The target is a bacterial toxin 47 domain-containing protein, possibly a single domain of it, and the binder is an antibody Fv.

Target sequence: MVTDFNNAGVGNGKDLTGNNWKFDPGKDLDLRRTGKTYNDALDEAFNRTGLPKDQFEVTKWGKDINGKSIPVEWQGPNGASVNMDIPEWNNVKTNGTLGEGPSQPHIGYQTPGKGANRTRGHIFVDGVPATRR

Starting Fv: VH: QVQLVESGGGVVQPGRSLRLSCAASGFDFDEVNIHWVRQAPGKGLEWVAVIKAFDGSTSYIESVKGRFTISRDNSKNTLYLQMNSLRVEDTAVYYCALFPRSEEIGKWNWGQGTLVTVSS VL: DVVMTQSPLSLAVTLGQPASISCRSTQSLLNAKDDSYLNWFQQRPGQSPRRLIYKATNRDSGVPDRFSGSESGTDFTLKISRVEAEDVGLYYCMQRAFITPTFGQGTKVEIK

The two are predicted to dock like this:
Amino acid sequence: MVTDFNNAGVGNGKDLTGNNWKFDPGKDLDLRRTGKTYNDALDEAFNRTGLPKDQFEVTKWGKDINGKSIPVEWQGPNGASVNMDIPEWNNVKTNGTLGEGPSQPHIGYQTPGKGANRTRGHIFVDGVPATRR
Amino acid sequence: QVQLVESGGGVVQPGRSLRLSCAASGFDFDEVNIHWVRQAPGKGLEWVAVIKAFDGSTSYIESVKGRFTISRDNSKNTLYLQMNSLRVEDTAVYYCALFPRSEEIGKWNWGQGTLVTVSS
Amino acid sequence: DVVMTQSPLSLAVTLGQPASISCRSTQSLLNAKDDSYLNWFQQRPGQSPRRLIYKATNRDSGVPDRFSGSESGTDFTLKISRVEAEDVGLYYCMQRAFITPTFGQGTKVEIK
């Protein structure tokens, strides 16, 4: 149950925005202002995929502000994935159109499967050290 | 360009040990998973082991567990395979190989292979 | 574990004629973008393996267009439209949809 997080830092997502996207408490989680870190959000994202973390491998590395390599994308079996995004850095696609999805820093996850059997969600935190984008 | 060069193969008696090396260049060595794959004479390709970039964790084919140890030295861009308690059925050409799932991580590549012959 | 099964295991082809190699997976190899993580390798005599096809249908760089790959569910096919003498060797399918890759048994292609 993803609703077991601390009630003192209620995150209901009302101030979260994005291009062609809206917060859905059934698959999204707002951990901003709770004291939780991006590592806490990563742990939750892997749990939400329903797969053991050891079945994932890093498929993209980013750089933090000091130039250190940080994993920013993981892929698991059957289309499962976890990623780290800072959309305001790269919210515009190469073709000049706005990228879809939330506009705030987050950890994204995708469950295995395809089509309607797949869940795609976002776990928001106050910041992440690097971005996939 | 990506290069992988294996070394350390040879002829040894059963029960002995060998250490294989794979010298790597042309990519960010510490960002990729690296595999050992072997091919017995006249047989097909068989995956042996992997060491992951993210956490250094390892996985092995069952027949070599407890006998082989895969490792890496990122400061030397070198992959190793320590092979203990060698058996005749370990006779094969051993390749190091890259199988990234993302082109952003690296390109697929194989070394030239190094022959290990285990015989009395 | 994902098992990859190739057929035939040996194939003798007249020079200039087509050849076809099948590979079947016990599990889906699709990713979230509906690409199949199925690869085809060629191993010429005395050489290391060389990738021919990735994501089931895409030719790798430098691979002649007489090689093509196709897929239907978990069934995959490598075709050589006109076999040349340089095509002699071993051919393997290989899945990378899971962290531990697995190979088919291999198919030996010869000129008869």

The site spans target Lys53 to Trp61 and Ser69 to Ser81, plus nearby residues including Lys114 and Arg118, and combines strands, loops and a short helical stretch. Numbering is sequential along each chain. Binder residues carry the prefix VH or VL, and unprefixed residues are the target's. All structures and binding changes are computed, not observed in an experiment.

The first candidate, VH Arg101Asn/VL Ala32Asn/VL Asp34Tyr, is computed to be strongly negative for binding relative to the start. VH Arg101, in CDR-H3, forms a salt bridge with Glu57 and hydrogen-bonds to the Gly76 backbone, while VL Ala32 rests on Gly79 and VL Asp34 grazes Lys114. The variant cannot be placed reliably, leaving the cause open.

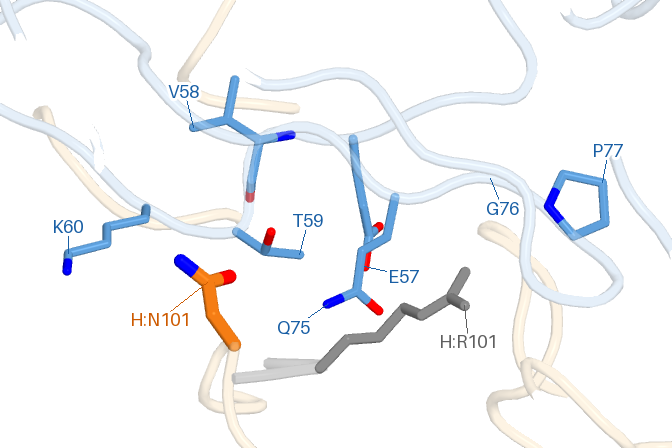
VH Arg101Asn overlaid on the earlier pose near Glu57 and Gly76, with the old side chain gray, the new orange and target residues blue. Throughout, dashed lines are the polar contacts of just the one model drawn; a bond that most other predictions lack is treated as absent in the text.

VH Glu31Trp/VH Lys52Arg is predicted to bind much more weakly than the running best, still the start. VH Glu31 lies against Trp61 and hydrogen-bonds to Ser69, and VH Lys52 bonds to the Asp54 backbone. Bulkier replacements may crowd these polar contacts, though no dependable pose shows it.

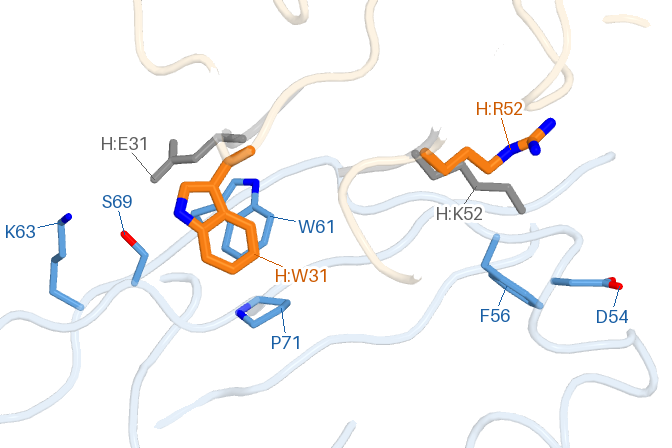
VH Glu31Trp/VH Lys52Arg overlaid on the earlier pose near Asp54, Trp61 and Ser69.

VH Arg101Leu/VL Ala32Lys/VL Ala97Gly likely favors complex formation and becomes the running best. VH Leu101 gives up the salt bridge but packs against Glu57 and Thr59, suggesting that nonpolar contact can serve here. VL Lys32, in CDR-L1, keeps the Gly79 contact and pairs with Glu73, despite the like charge of nearby Arg132. VL Gly97 only skims the Gly76 to Asn78 stretch. Credit cannot be divided among the edits.

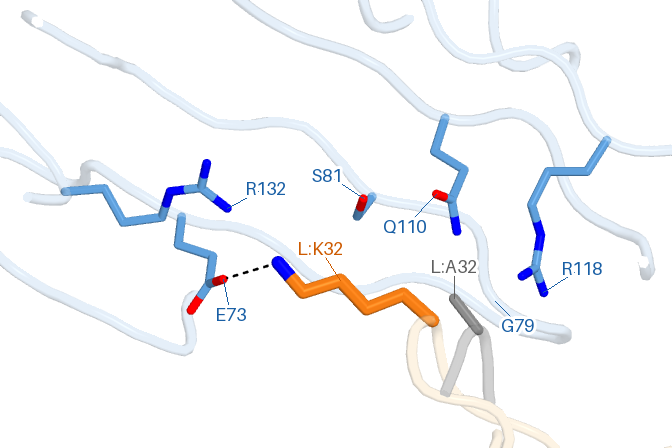
VL Ala32Lys with Glu73, Gly79 and Arg132.

For VH Leu101Ile/VL Lys32Ser, we would expect far weaker binding than the running best's. Serine cannot keep the Glu73 salt bridge, and isoleucine branches closer to the backbone, which may fit poorly against Glu57 and Thr59. The new arrangement is too uncertain to confirm either idea.

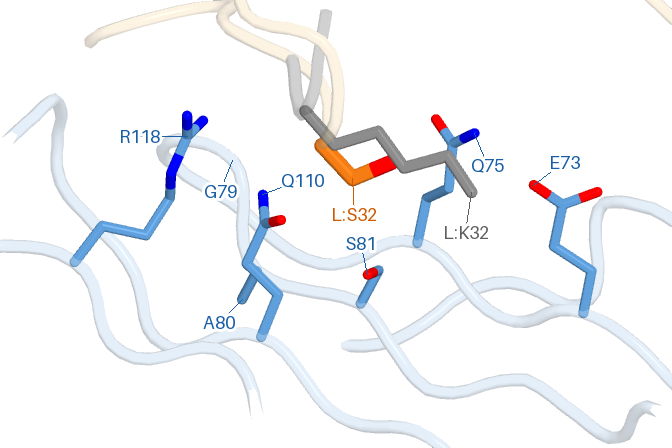
VL Lys32Ser near Glu73, Gln75 and Gly79.

VH Asp30Pro/VH Phe99Ile/VL Tyr37Asn is computed to be sharply negative for binding. The original VH residues only brush Trp61 and Glu57, respectively, whereas VL Tyr37 hydrogen-bonds to Gln75. Asparagine may fall short of that partner, or the VH edits may reshape their loops; no credible complex emerges.

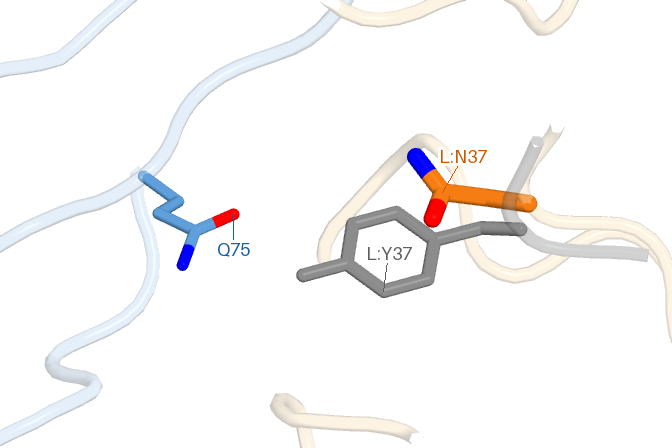
VL Tyr37Asn overlaid on the earlier pose beside Gln75.

VH Asn33Ser/VH Phe54Gly/VL Lys32Ala is predicted to bind about as strongly as the running best, which is retained. VH Phe54, in CDR-H2, packs against Lys53, Val58, Pro71 and Trp74, whereas glycine merely grazes Trp61. VL Ala32 keeps Gly79 but loses Glu73. VH Ser33 hydrogen-bonds to Glu57, where asparagine packed, and may partly compensate.

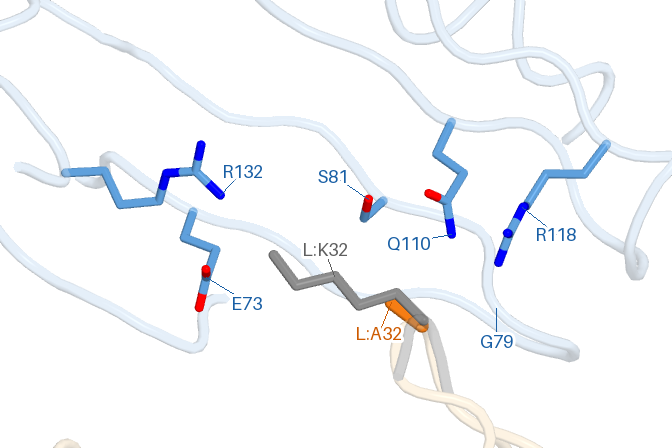
VL Lys32Ala near Glu73 and Gly79.

VH Pro100His/VH Leu101Asn/VH Ser102His likely disfavors complex formation strongly, and its docking is unresolved. The original CDR-H3 segment runs along Glu57 and Thr59, with VH Ser102 bonded to the Thr59 backbone. Histidines may be too large for this close approach, and asparagine offers less nonpolar surface than leucine.

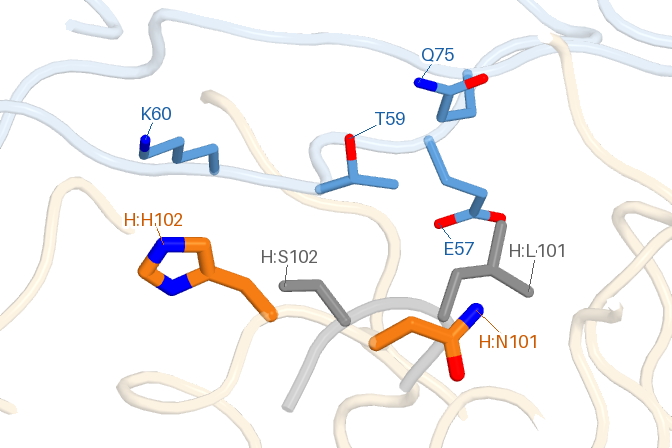
VH Leu101Asn/VH Ser102His near Glu57, Thr59 and Lys60.

With VH Asn33Lys/VH Phe54Leu, expected binding falls far below the running best's, and no trustworthy pose results. Lysine could in principle pair with Glu57, but may be too long for the space VH Asn33 occupies against it. Leucine could also sit badly on the Val58, Pro71 and Trp74 patch.

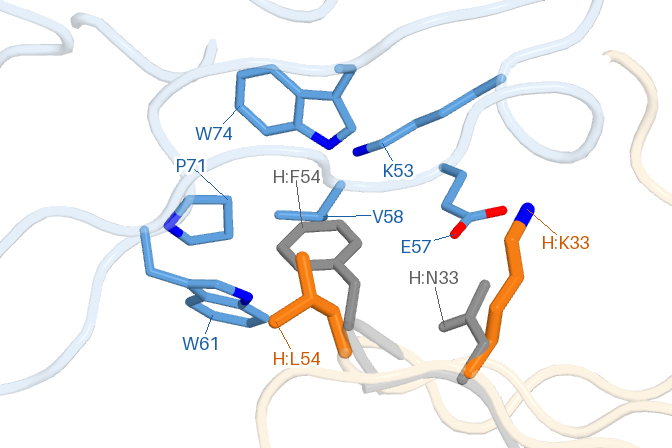
VH Asn33Lys/VH Phe54Leu overlaid on the earlier pose near Glu57, Val58 and Trp74.

VH Phe54Gly/VL Lys32Ser is computed to be roughly flat for binding and is not kept. The aromatic packing and Glu73 salt bridge disappear again. VL Ser32 hydrogen-bonds to Gln75 as VL Tyr37 lets go, and VH Lys52 gains a bond to the Phe56 backbone. Serine's tolerance here points to VH Leu101Ile as the likelier problem in their earlier pairing.

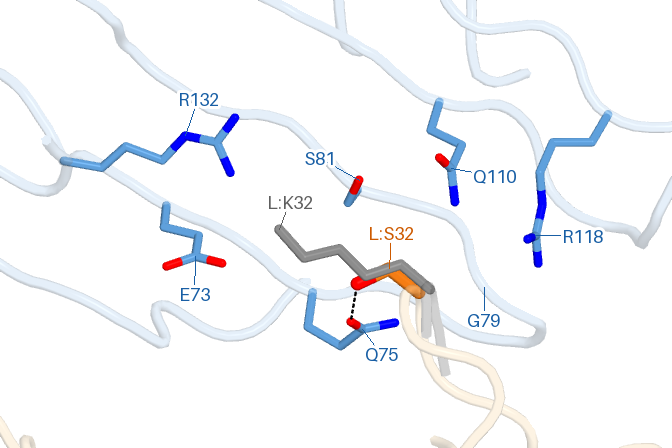
VL Lys32Ser with Glu73, Gln75 and Gly79.

VH Phe54Ile/VH Ser102Phe/VH Ile105Leu is predicted to bind much more weakly. Besides altering the contact with Trp74, it changes VH Ile105, which lies across Thr59, Lys60 and Trp61, and removes the hydroxyl of VH Ser102. A phenyl ring beside the Thr59 backbone is a plausible obstacle, although the modelled placement is unreliable.

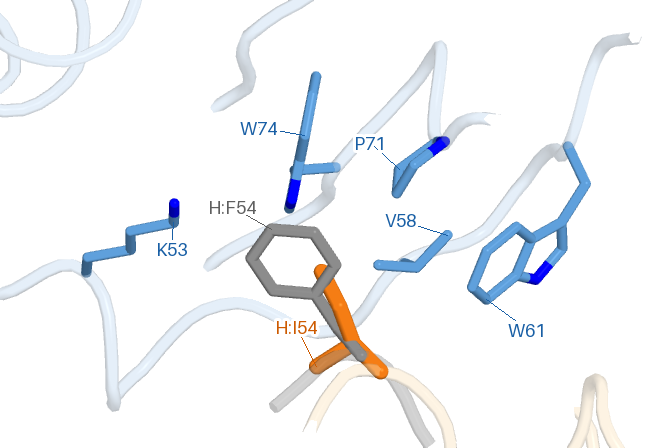
VH Phe54Ile near Val58, Pro71 and Trp74.

VH Glu31Leu/VH Glu104Tyr/VL Ile99Lys likely disfavors the complex by a wide margin, yielding no convincing geometry. Leucine cannot make the side-chain bond to Ser69, tyrosine cannot replace the salt bridge to Lys60, and lysine puts a charge where VL Ile99 packs against Gln55 and Glu57. Any of these could contribute.

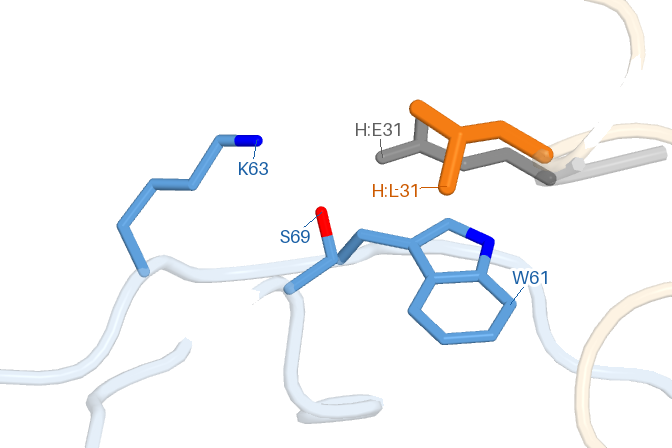
VH Glu31Leu overlaid on the earlier pose near Trp61 and Ser69.

For VH Phe54Pro/VH Ser102Phe/VL Arg96Lys, we would again expect far weaker binding. Proline constrains CDR-H2, and phenylalanine returns beside Thr59. Lysine keeps the charge with which VL Arg96 engages Glu57, but lacks arginine's reach and forked hydrogen bonding. Without a settled pose, these remain possibilities.

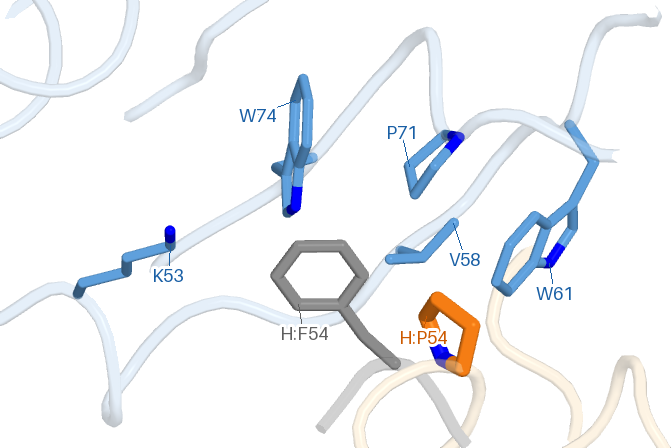
VH Phe54Pro overlaid on the earlier pose near Val58, Pro71 and Trp74.

VL Ser36Asn/VL Pro101Ala is computed to be positive for binding and becomes the running best. Neither position, in CDR-L1 and CDR-L3 respectively, contacts the target steadily before or after. Elsewhere, VH Lys52 gains packing against Asp54 and VL Ile99 loses Gln55. The contacts do not explain the gain, which may reflect loop conformation.

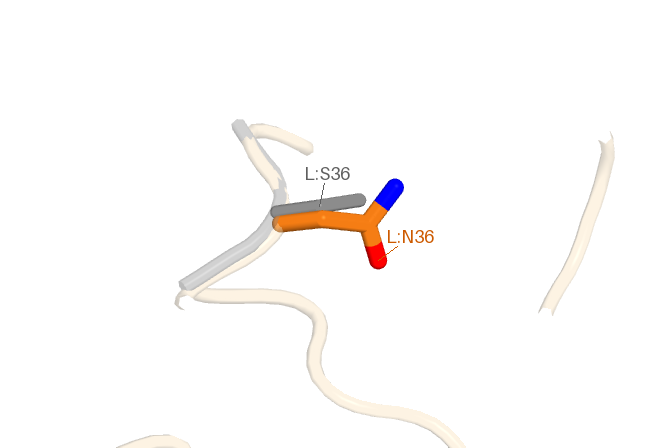
VL Ser36Asn, with no target residue close enough to draw.

VH Phe99Ile/VH Ile105Asp/VL Arg96Lys is predicted to bind far more weakly than the running best, with no well-defined complex. Aspartate puts a charge where VH Ile105 covers Thr59 and Trp61, probably a poor match. The other edits, both near Glu57, have each appeared in an earlier weakened candidate and remain suspects.

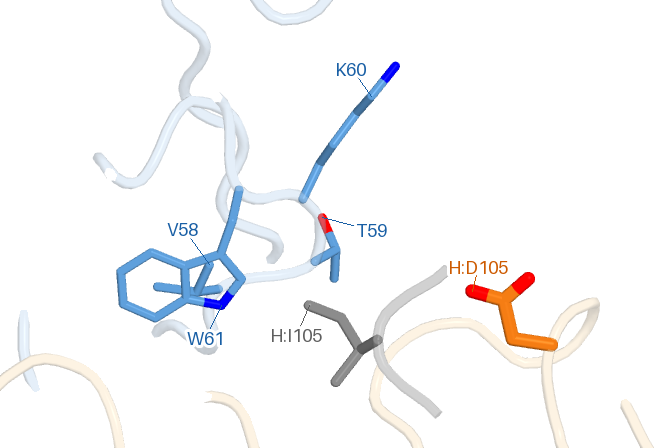
VH Ile105Asp overlaid on the earlier pose near Thr59 and Trp61.

VH Glu104Gln/VL Arg96Asn/VL Ile99Asn likely works heavily against complex formation. Neutral amides cannot sustain the salt bridges to Lys60 and Glu57, and VL Asn99 has less nonpolar surface to lay on Glu57. Lost charge pairing is a reasonable inference, but the pose is indeterminate.

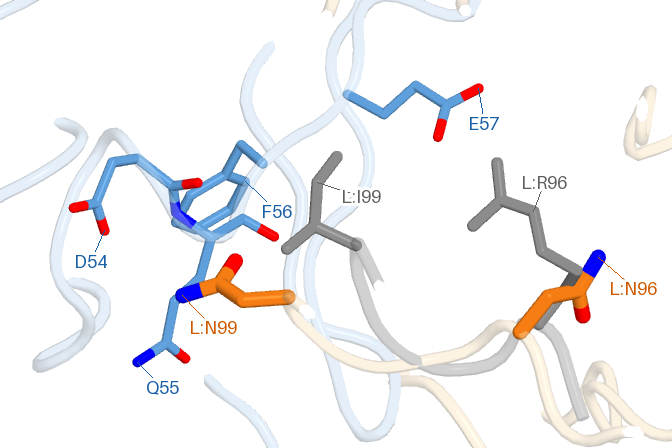
VL Arg96Asn/VL Ile99Asn overlaid on the earlier pose near Gln55 and Glu57.

For VH Ile105Arg/VL Gly97Val, expected binding is much weaker than the running best's. VH Arg105 abandons the Thr59 and Trp61 packing and finds no steady partner, while VL Val97 remains peripheral. VH Glu31 gains a salt bridge to Lys63, but packing against Lys53, Asp54 and Lys60 is lost, suggesting a loosened VH interface.

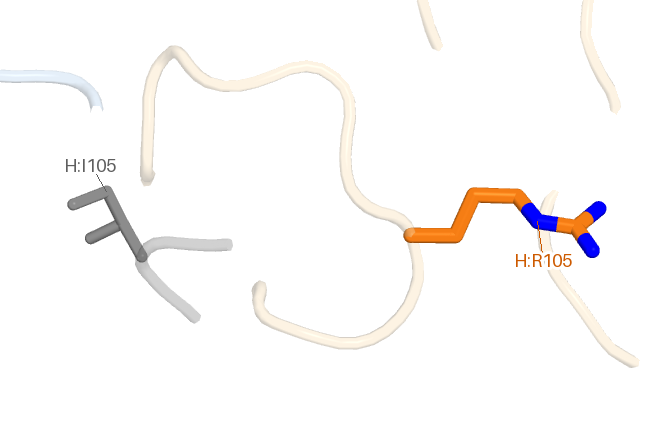
VH Ile105Arg, with the old binder overlaid on the new pose and no target residue close enough to draw.

The overall best carries VH Arg101Leu/VL Ala32Lys/VL Ser36Asn/VL Ala97Gly/VL Pro101Ala. It is predicted to bind far better than the start, with moderate confidence in its interface.

Final Fv: VH: QVQLVESGGGVVQPGRSLRLSCAASGFDFDEVNIHWVRQAPGKGLEWVAVIKAFDGSTSYIESVKGRFTISRDNSKNTLYLQMNSLRVEDTAVYYCALFPLSEEIGKWNWGQGTLVTVSS VL: DVVMTQSPLSLAVTLGQPASISCRSTQSLLNKKDDNYLNWFQQRPGQSPRRLIYKATNRDSGVPDRFSGSESGTDFTLKISRVEAEDVGLYYCMQRGFITATFGQGTKVEIK

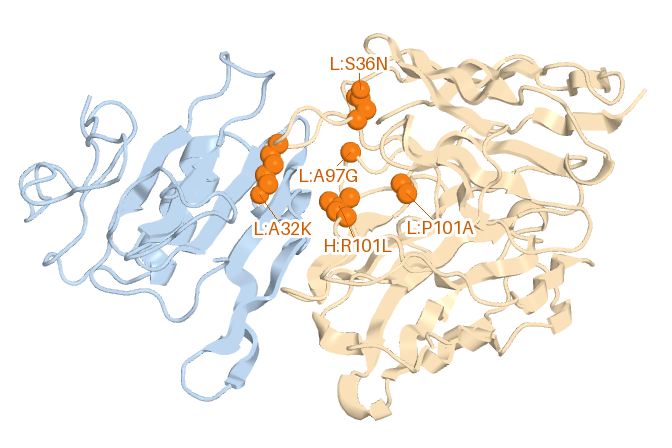
The final complex, with the target pale blue, the binder pale orange and side chains that differ from the start as orange spheres.

Because edits always come in groups, preferences at single positions are inferred. The predictions favor close coverage of the Glu57 to Trp61 strand, with leucine at VH 101, a small hydrogen-bonding residue at VH 102 and a hydrophobic isoleucine at VH 105. They favor keeping VL Arg96 opposite Glu57, VH Glu104 opposite Lys60, VH Glu31 by Trp61 and Ser69, and VL Ile99 against Glu57, with a compact polar residue at VH 33. CDR-L1 holds the Asn78, Gly79 and Arg118 side, where VL 32 accepts lysine, alanine or serine. VH Phe54 covers a hydrophobic patch, yet can give way to glycine in the combinations tried. The predictions argue against bulk at VH 102, charge at VH 105, asparagine or isoleucine at VH 101, and disturbing the charge pairs made by VL Arg96 and VH Glu104.